# Minibinder design against Cas2 from a Thermoproteota archaeon

The target, CRISPR-associated endoribonuclease Cas2: MYYTLVIYDIPDDNLRNKVSDACKRFGLEALQRSAYGGYISSGIRKELISVLERLMKRNEGNVKIFVICKYDVKRLIDIGEPVFEKKGKEFLV

The starting 65-residue minibinder: SRVEEYIAALERLAARGGPDDPDPDSAVETFRSFARENEGDPRLVRRVFDAFVQVIERHLRAAAQ

The two are predicted to dock like this:
Amino acid sequence: MYYTLVIYDIPDDNLRNKVSDACKRFGLEALQRSAYGGYISSGIRKELISVLERLMKRNEGNVKIFVICKYDVKRLIDIGEPVFEKKGKEFLV
Amino acid sequence: SRVEEYIAALERLAARGGPDDPDPDSAVETFRSFARENEGDPRLVRRVFDAFVQVIERHLRAAAQ
Repeated sequence: MYYTLVIYDIPDDNLRNKVSDACKRFGLEALQRSAYGGYISSGIRKELISVLERLMKRNEGNVKIFVICKYDVKRLIDIGEPVFEKKGKEFLV
Repeated sequence: SRVEEYIAALERLAARGGPDDPDPDSAVETFRSFARENEGDPRLVRRVFDAFVQVIERHLRAAAQ
């Protein structure tokens, strides 16, 4: 079982609430402002990623998803555009 | 450097979990990779560091029960 960490930076209040609600629905708990985490199955994580991708489509903001495990696999999924720092998004599979 | 200070802080925190607890060590390794790749964005690195502190602390709290 792997820990999933979701960190987001979303200026629009309505979109931010939808992202936080999705994290809760999929079993993550709030860690701090704009950060959710918890142990969820890979199947549930894949569904959450799909929901977050749809929510962020053509919207301003960024979502980073870390998969924390001891295996030698890159585990950052980066969705959307940086809000203020103009960082490019990066997807890792 | 600032990144190395963050890494050292997470390592000290993870050490409280004992030698057979791989989850805190895995969190430190995940953060190390991210932070070194993103050294040019110190505000982002700090936000991510704060979140990883929470990940490790909550794991340690749960393991103590």

The site lay mostly on the target's β-strands. Target L5, I7, F66 and I68 formed a hydrophobic centre, bordered by Y3, L31 and Y39 and by charged residues including D9, E29, K64 and K70. The binder laid helices 2 and 3 across this surface.

All structures and outcomes here came from computational prediction, and none was measured in an experiment. Each variant was built on the current lead, the best design up to that point, and compared with it.

## The rim and helix 2

The first variant combined E to V at position 37, D to Y at position 41 and R to S at position 58. Its predicted grip was greatly loosened. Binder R58 had formed a salt bridge with target E29, hydrogen-bonded to the backbone of A30 and rested on L31, a reach that serine cannot match. Binder D41 had sat near the like charge of target E85, and E37 had no steady partner. The variant could not be placed reliably. Losing the arginine was a plausible cause, though it was not tested alone.

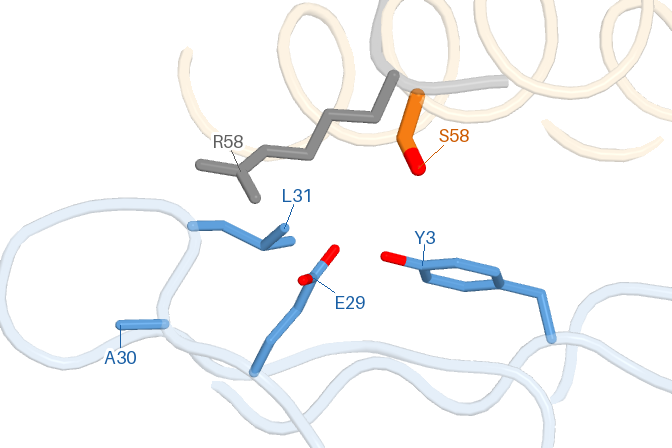
R to S at position 58, overlaid on the earlier pose, with the old side chain gray, the new one orange and target Y3, E29, A30 and L31 blue. In every panel, a dashed line is a polar contact in that particular model; only those that persist from model to model count as bonds in the text.

D to P at position 50 was predicted to reduce affinity sharply. Binder D50 had only grazed target Q32, yet the variant had no well-defined binding mode. Proline lacks the amide hydrogen used in helical hydrogen bonds, so it may have strained helix 3.

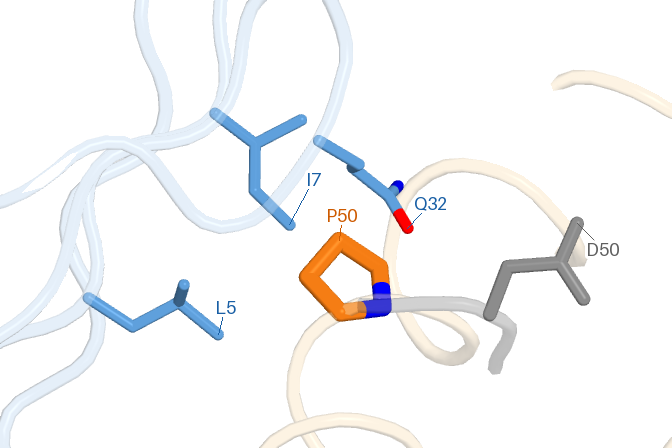
D to P at position 50, overlaid on the earlier pose beside target L5, I7 and Q32.

With F to M at position 34, modelled binding was far weaker than for the current lead. The binder's ring had lain against target K64, F66 and L76, whereas the methionine variant found no dependable fit. Methionine is also hydrophobic, which suggested that the ring's shape and rigidity mattered.

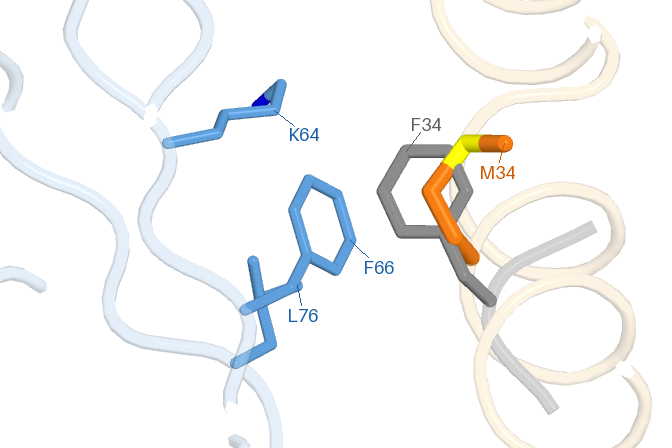
F to M at position 34, with target K64, F66 and L76.

P to D at position 22 with A to Y at position 27 was expected to make a much looser binder. Binder A27 had sat against target I68 and binder P22 had brushed target K70, but the new complex was too uncertain to interpret. Tyrosine may have crowded a space suited to alanine, although the two replacements were not separated.

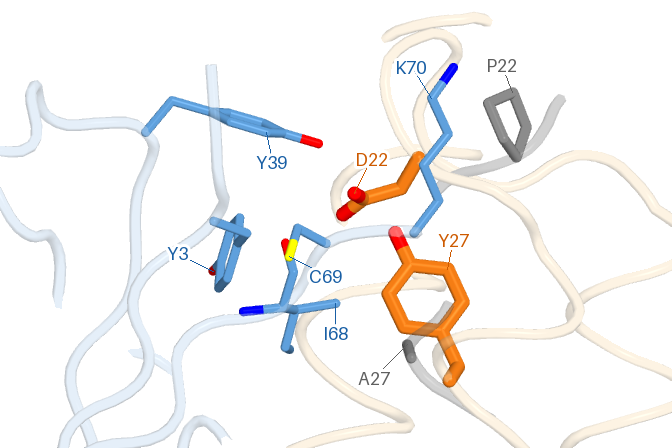
P to D at position 22 and A to Y at position 27, overlaid on the earlier pose near target I68, C69 and K70.

## The central strands and the binder loop

The effect of A to V at position 51 with Q to F at position 54 was that predicted binding got stronger, and this variant became the current lead. Binder V51 kept alanine's contacts with target L5 and I7 and also reached A35. Binder F54 settled on target L31, where glutamine had only skimmed L31 and Q32. Elsewhere, binder T30 gained contact with target F66, while binder R58 lost its hydrogen bond to target A30. Fuller hydrophobic packing probably helped, but neither replacement could be credited alone.

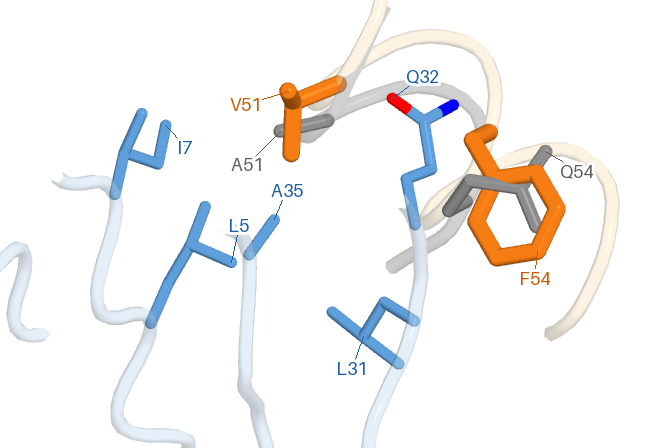
A to V at position 51 and Q to F at position 54, with target L5, I7, L31, Q32 and A35.

After F to W at position 34 and R to A at position 47, predicted binding suffered badly. No reliable arrangement emerged. Tryptophan may have been too large for the space beside target K64, F66 and L76, and alanine could not supply the side-chain hydrogen bond that binder R47 had made to the backbone of target Y8. Either change could have been responsible.

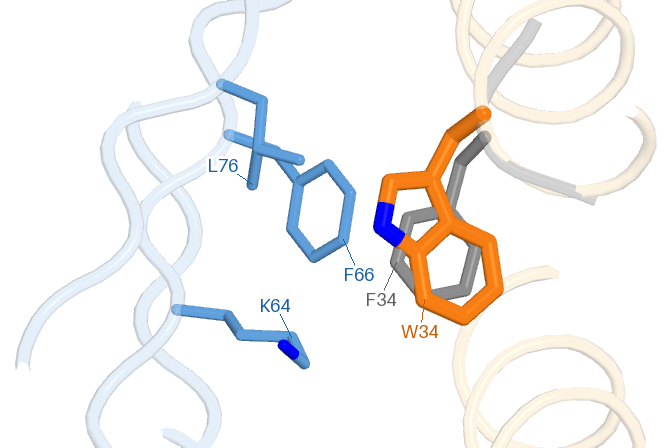
F to W at position 34, overlaid on the earlier pose beside target K64, F66 and L76.

The binder was next altered by R to Y at position 43 and L to H at position 44, which greatly loosened its computed grip. In the current lead, binder R43 had only grazed target F84, while L44 leaned on target K64. The variant's placement was uncertain. Rigid rings may have fitted this end of helix 3 less well than the more flexible originals.

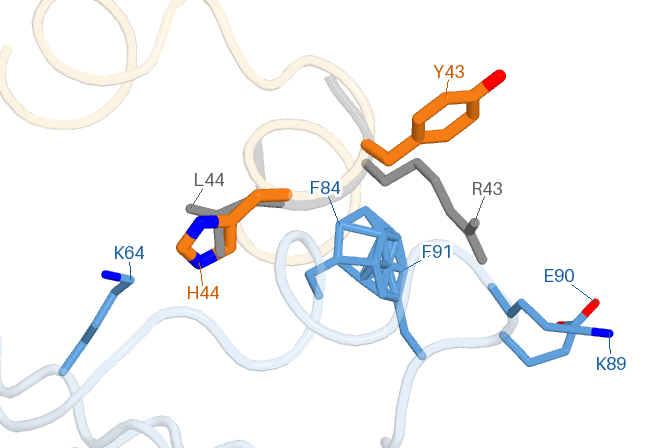
R to Y at position 43 and L to H at position 44, overlaid on the earlier pose near target K64, F84 and F91.

F to Y at position 52 with F to L at position 54 was predicted to reduce affinity greatly. Binder F52 had nestled among target L5, F66 and I68, and F54 had covered target L31. The new contacts could not be assigned with confidence. A hydroxyl buried among nonpolar residues was one likely cost, though the leucine may also have contributed.

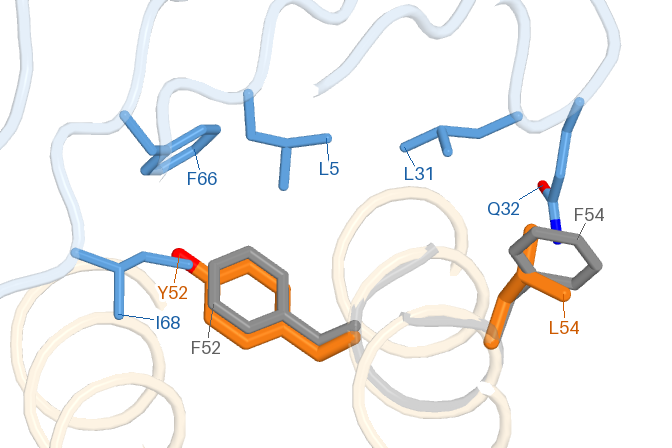
F to Y at position 52 and F to L at position 54, overlaid on the earlier pose near target L5, L31, F66 and I68.

With D to N at position 41, expected binding was much weaker than for the current lead. Binder D41 lay near target E85, so removing its charge might have eased repulsion, yet the variant no longer docked convincingly. The contacts did not explain this result.

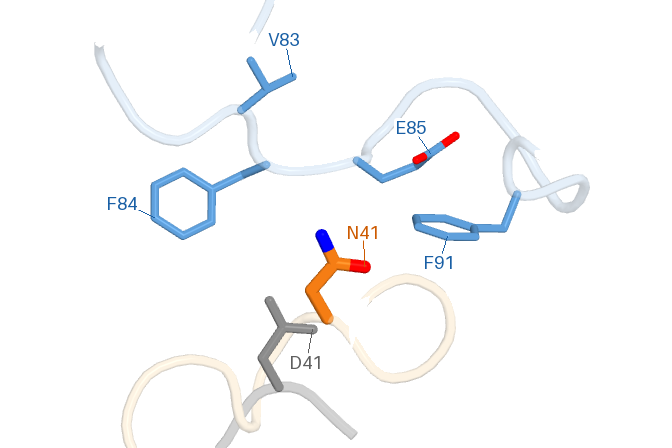
D to N at position 41, with target V83, F84, E85 and F91.

R to H at position 47 with V to F at position 51 was predicted to make a far looser binder. It had no clear position on the target. Histidine may have fallen short of the target Y8 backbone that arginine had reached, and phenylalanine may have overfilled valine's place against target L5, I7 and A35.

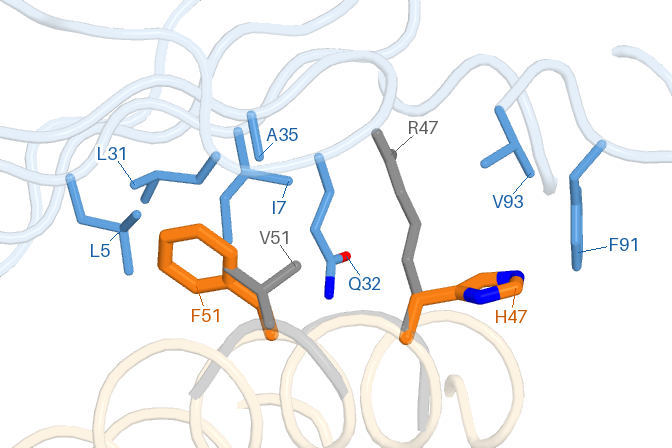
R to H at position 47 and V to F at position 51, overlaid on the earlier pose near target L5, I7, L31, Q32 and A35.

## The edge around target L31, Y39 and K70

The effect of D to A at position 23, S to T at position 33 and F to Q at position 54 was that modelled binding got stronger, and all three were carried into the new lead. Binder A23 gave up a salt bridge with target K70 and lightly touched target Y39 and I68. Binder position 33 had no steady contact before or after, and the restored Q54 again skimmed target L31 and Q32. These contacts offered no clear reason for the gain, but the variant showed that F54 was dispensable in this combination.

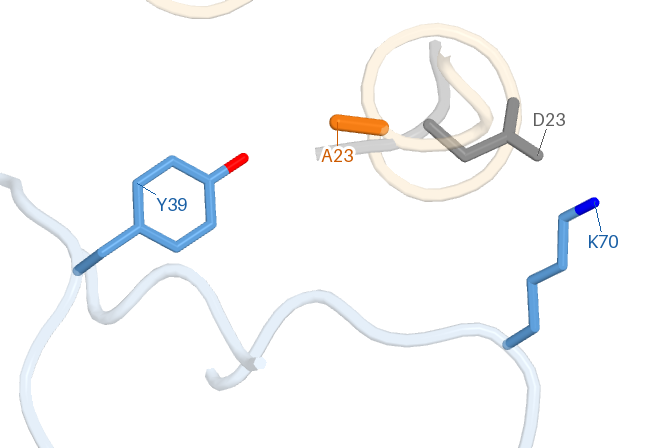
D to A at position 23, with target Y39 and K70.

With P to E at position 22, V to F at position 55 and H to P at position 59, predicted binding suffered severely. Binder P22 had rested on target K70, V55 on target Y3 and L5, and H59 on target Y3 and Y39, with a hydrogen bond to the latter. No trustworthy complex was obtained. Crowding at position 55 and the exchange of a hydrogen-bonding ring for a helix-distorting proline were among the possible causes.

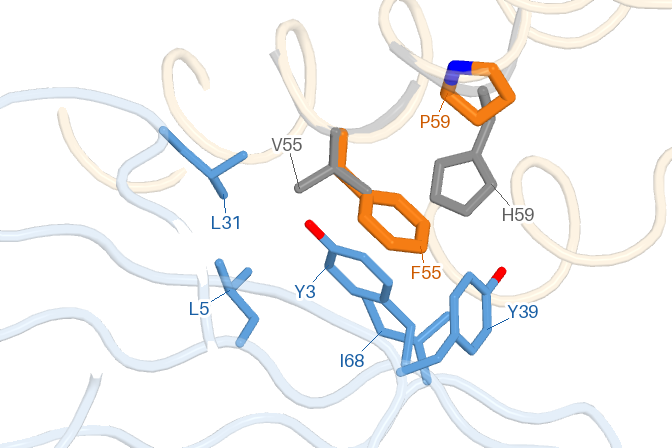
V to F at position 55 and H to P at position 59, overlaid on the earlier pose near target Y3, L5 and Y39.

## The loop and the first half of helix 3

The binder was altered by Y to L at position 6, D to N at position 41 and D to P at position 50, and its modelled grip was greatly loosened. Binder Y6 and D41 had no lasting target contact in the current lead, and D50 only brushed target Q32. The variant nevertheless lacked a reliable placement, which hinted at an effect on the binder's own shape. The asparagine and proline had each already been costly alone.

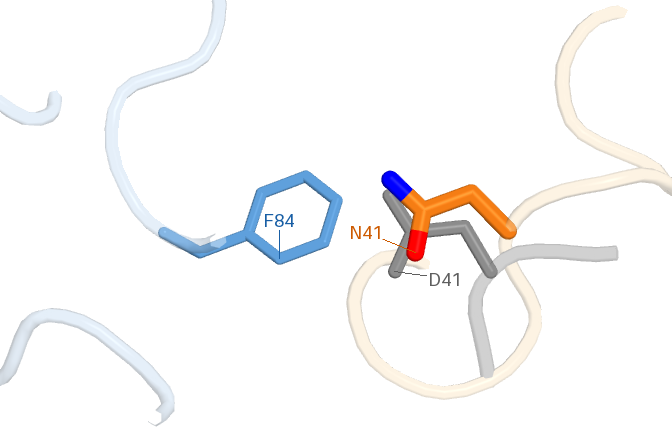
D to N at position 41, overlaid on the earlier pose near target F84.

E to D at position 29 with R to K at position 47 was predicted to leave affinity about the same, so the current lead was retained. Binder position 29 had no steady partner in either form. Binder K47 kept arginine's hydrogen bond to the backbone of target Y8, suggesting that another long, positively charged donor could serve there.

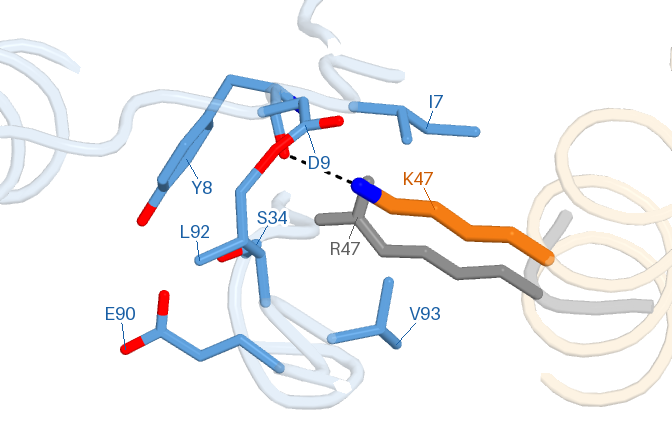
R to K at position 47, with target I7, Y8, D9 and S34.

With L to E at position 44, computed binding was stronger, and the variant became the current lead. Leucine had offered target K64 only nonpolar contact. Binder E44 still lay against that lysine and added a salt bridge to it. The new carboxylate also came close to target D9, but the attraction apparently outweighed this repulsion.

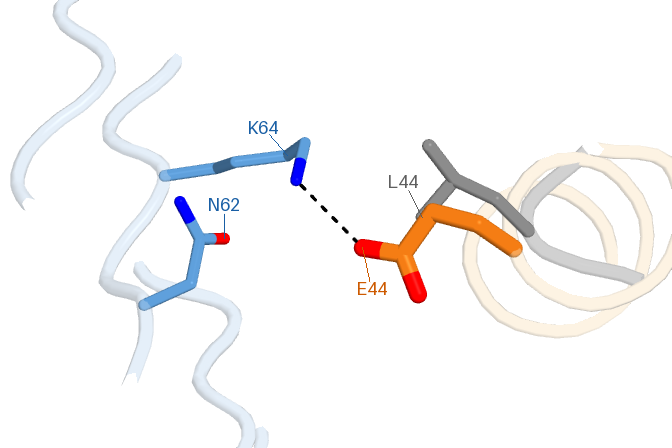
L to E at position 44, with target N62 and K64.

D to N at position 41, repeated on this lead, was expected to make a much looser binder. Binder D41 had no steady target contact, yet the variant again could not be positioned with confidence. The aspartate may have helped shape the loop leading into helix 3, although the interface contacts could not confirm that.

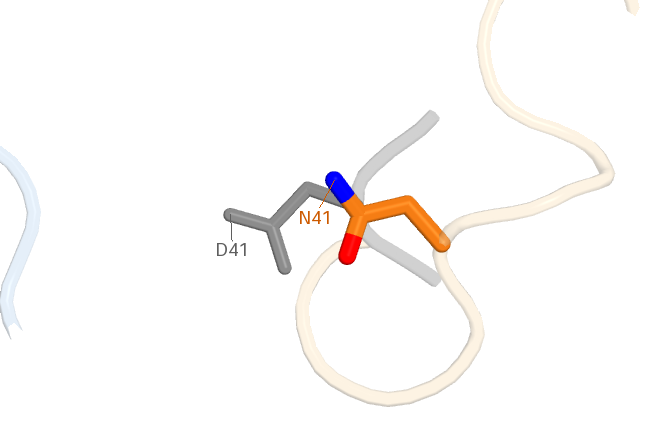
D to N at position 41, overlaid on the earlier pose with no target residue near enough to draw.

The effect of D to Q at position 50 was that predicted binding got weaker. Both side chains only grazed target Q32, but farther along the helix binder H59 lost its contacts with target Y3 and Y39, including the hydrogen bond. A shift in how helix 3 was seated may have accounted for the loss.

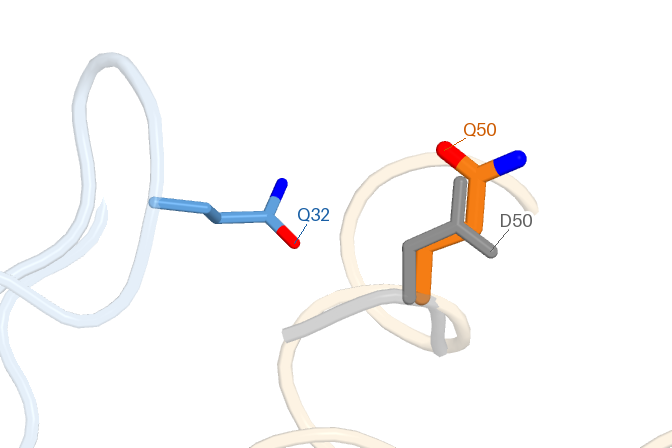
D to Q at position 50, with target Q32.

After D to Q at position 21, D to N at position 41 and D to P at position 50, predicted binding suffered. Binder position 21 remained without a steady partner, N41 lightly touched target P82, and P50 brushed target Q32 as aspartate had. Binder V48 gained contact with target K64. The loss was smaller than in earlier variants carrying N41 or P50, so neither residue ruled out docking. The contacts did not reveal why this combination was better tolerated.

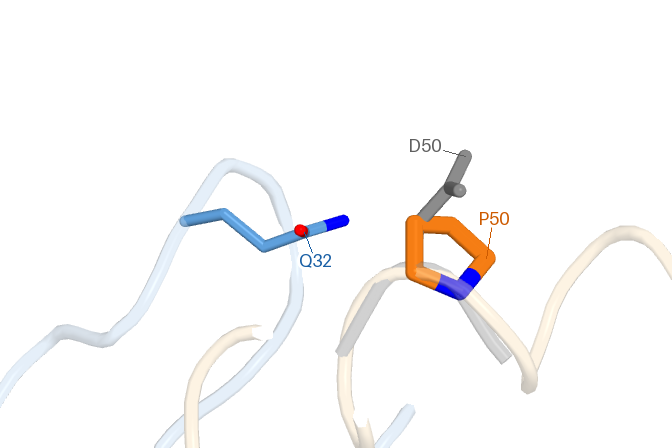
D to P at position 50, with target Q32.

## The whole interface

The best design overall was the lead that gained E44. It differed from the start by D to A at position 23, S to T at position 33, L to E at position 44 and A to V at position 51. It was predicted to bind far better than the starting design, with a confidently modelled interface.

Its sequence: SRVEEYIAALERLAARGGPDDPAPDSAVETFRTFARENEGDPREVRRVFDVFVQVIERHLRAAAQ

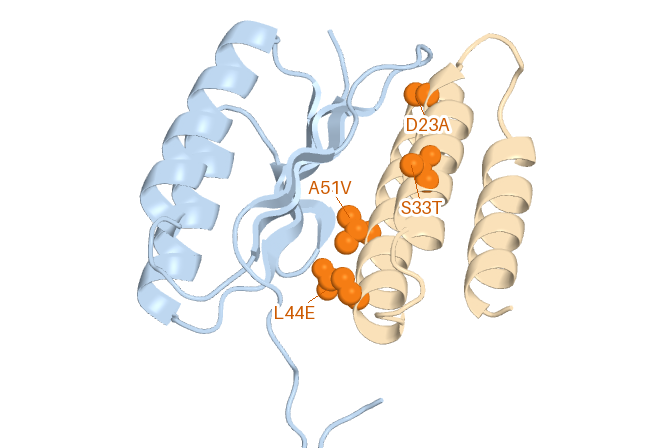
The final complex, with the target pale blue, the binder pale orange and the side chains that differ from the start as orange spheres.

The predictions favored closely fitted hydrophobic side chains over target L5, I7, F66 and I68. On the binder, that meant phenylalanine at positions 34 and 52, valine at 48, 51 and 55, and small residues at 27 and 30. Methionine at 34 was strongly disfavored. Larger aromatics at 27, 34, 51, 52 or 55 also fared poorly, though always alongside other replacements.

Around that centre, the predictions favored glutamate at binder position 44 to pair with target K64, and arginine or lysine at 47 to reach the backbone of target Y8. Binder R58 held the rim at target A30 and L31, H59 at target Y3 and Y39, and P22 and S26 at the target's C69–K70 loop. Aspartate was preferred at binder positions 41 and 50 despite making little contact, so asparagine at 41 and proline or glutamine at 50 were replacements to avoid.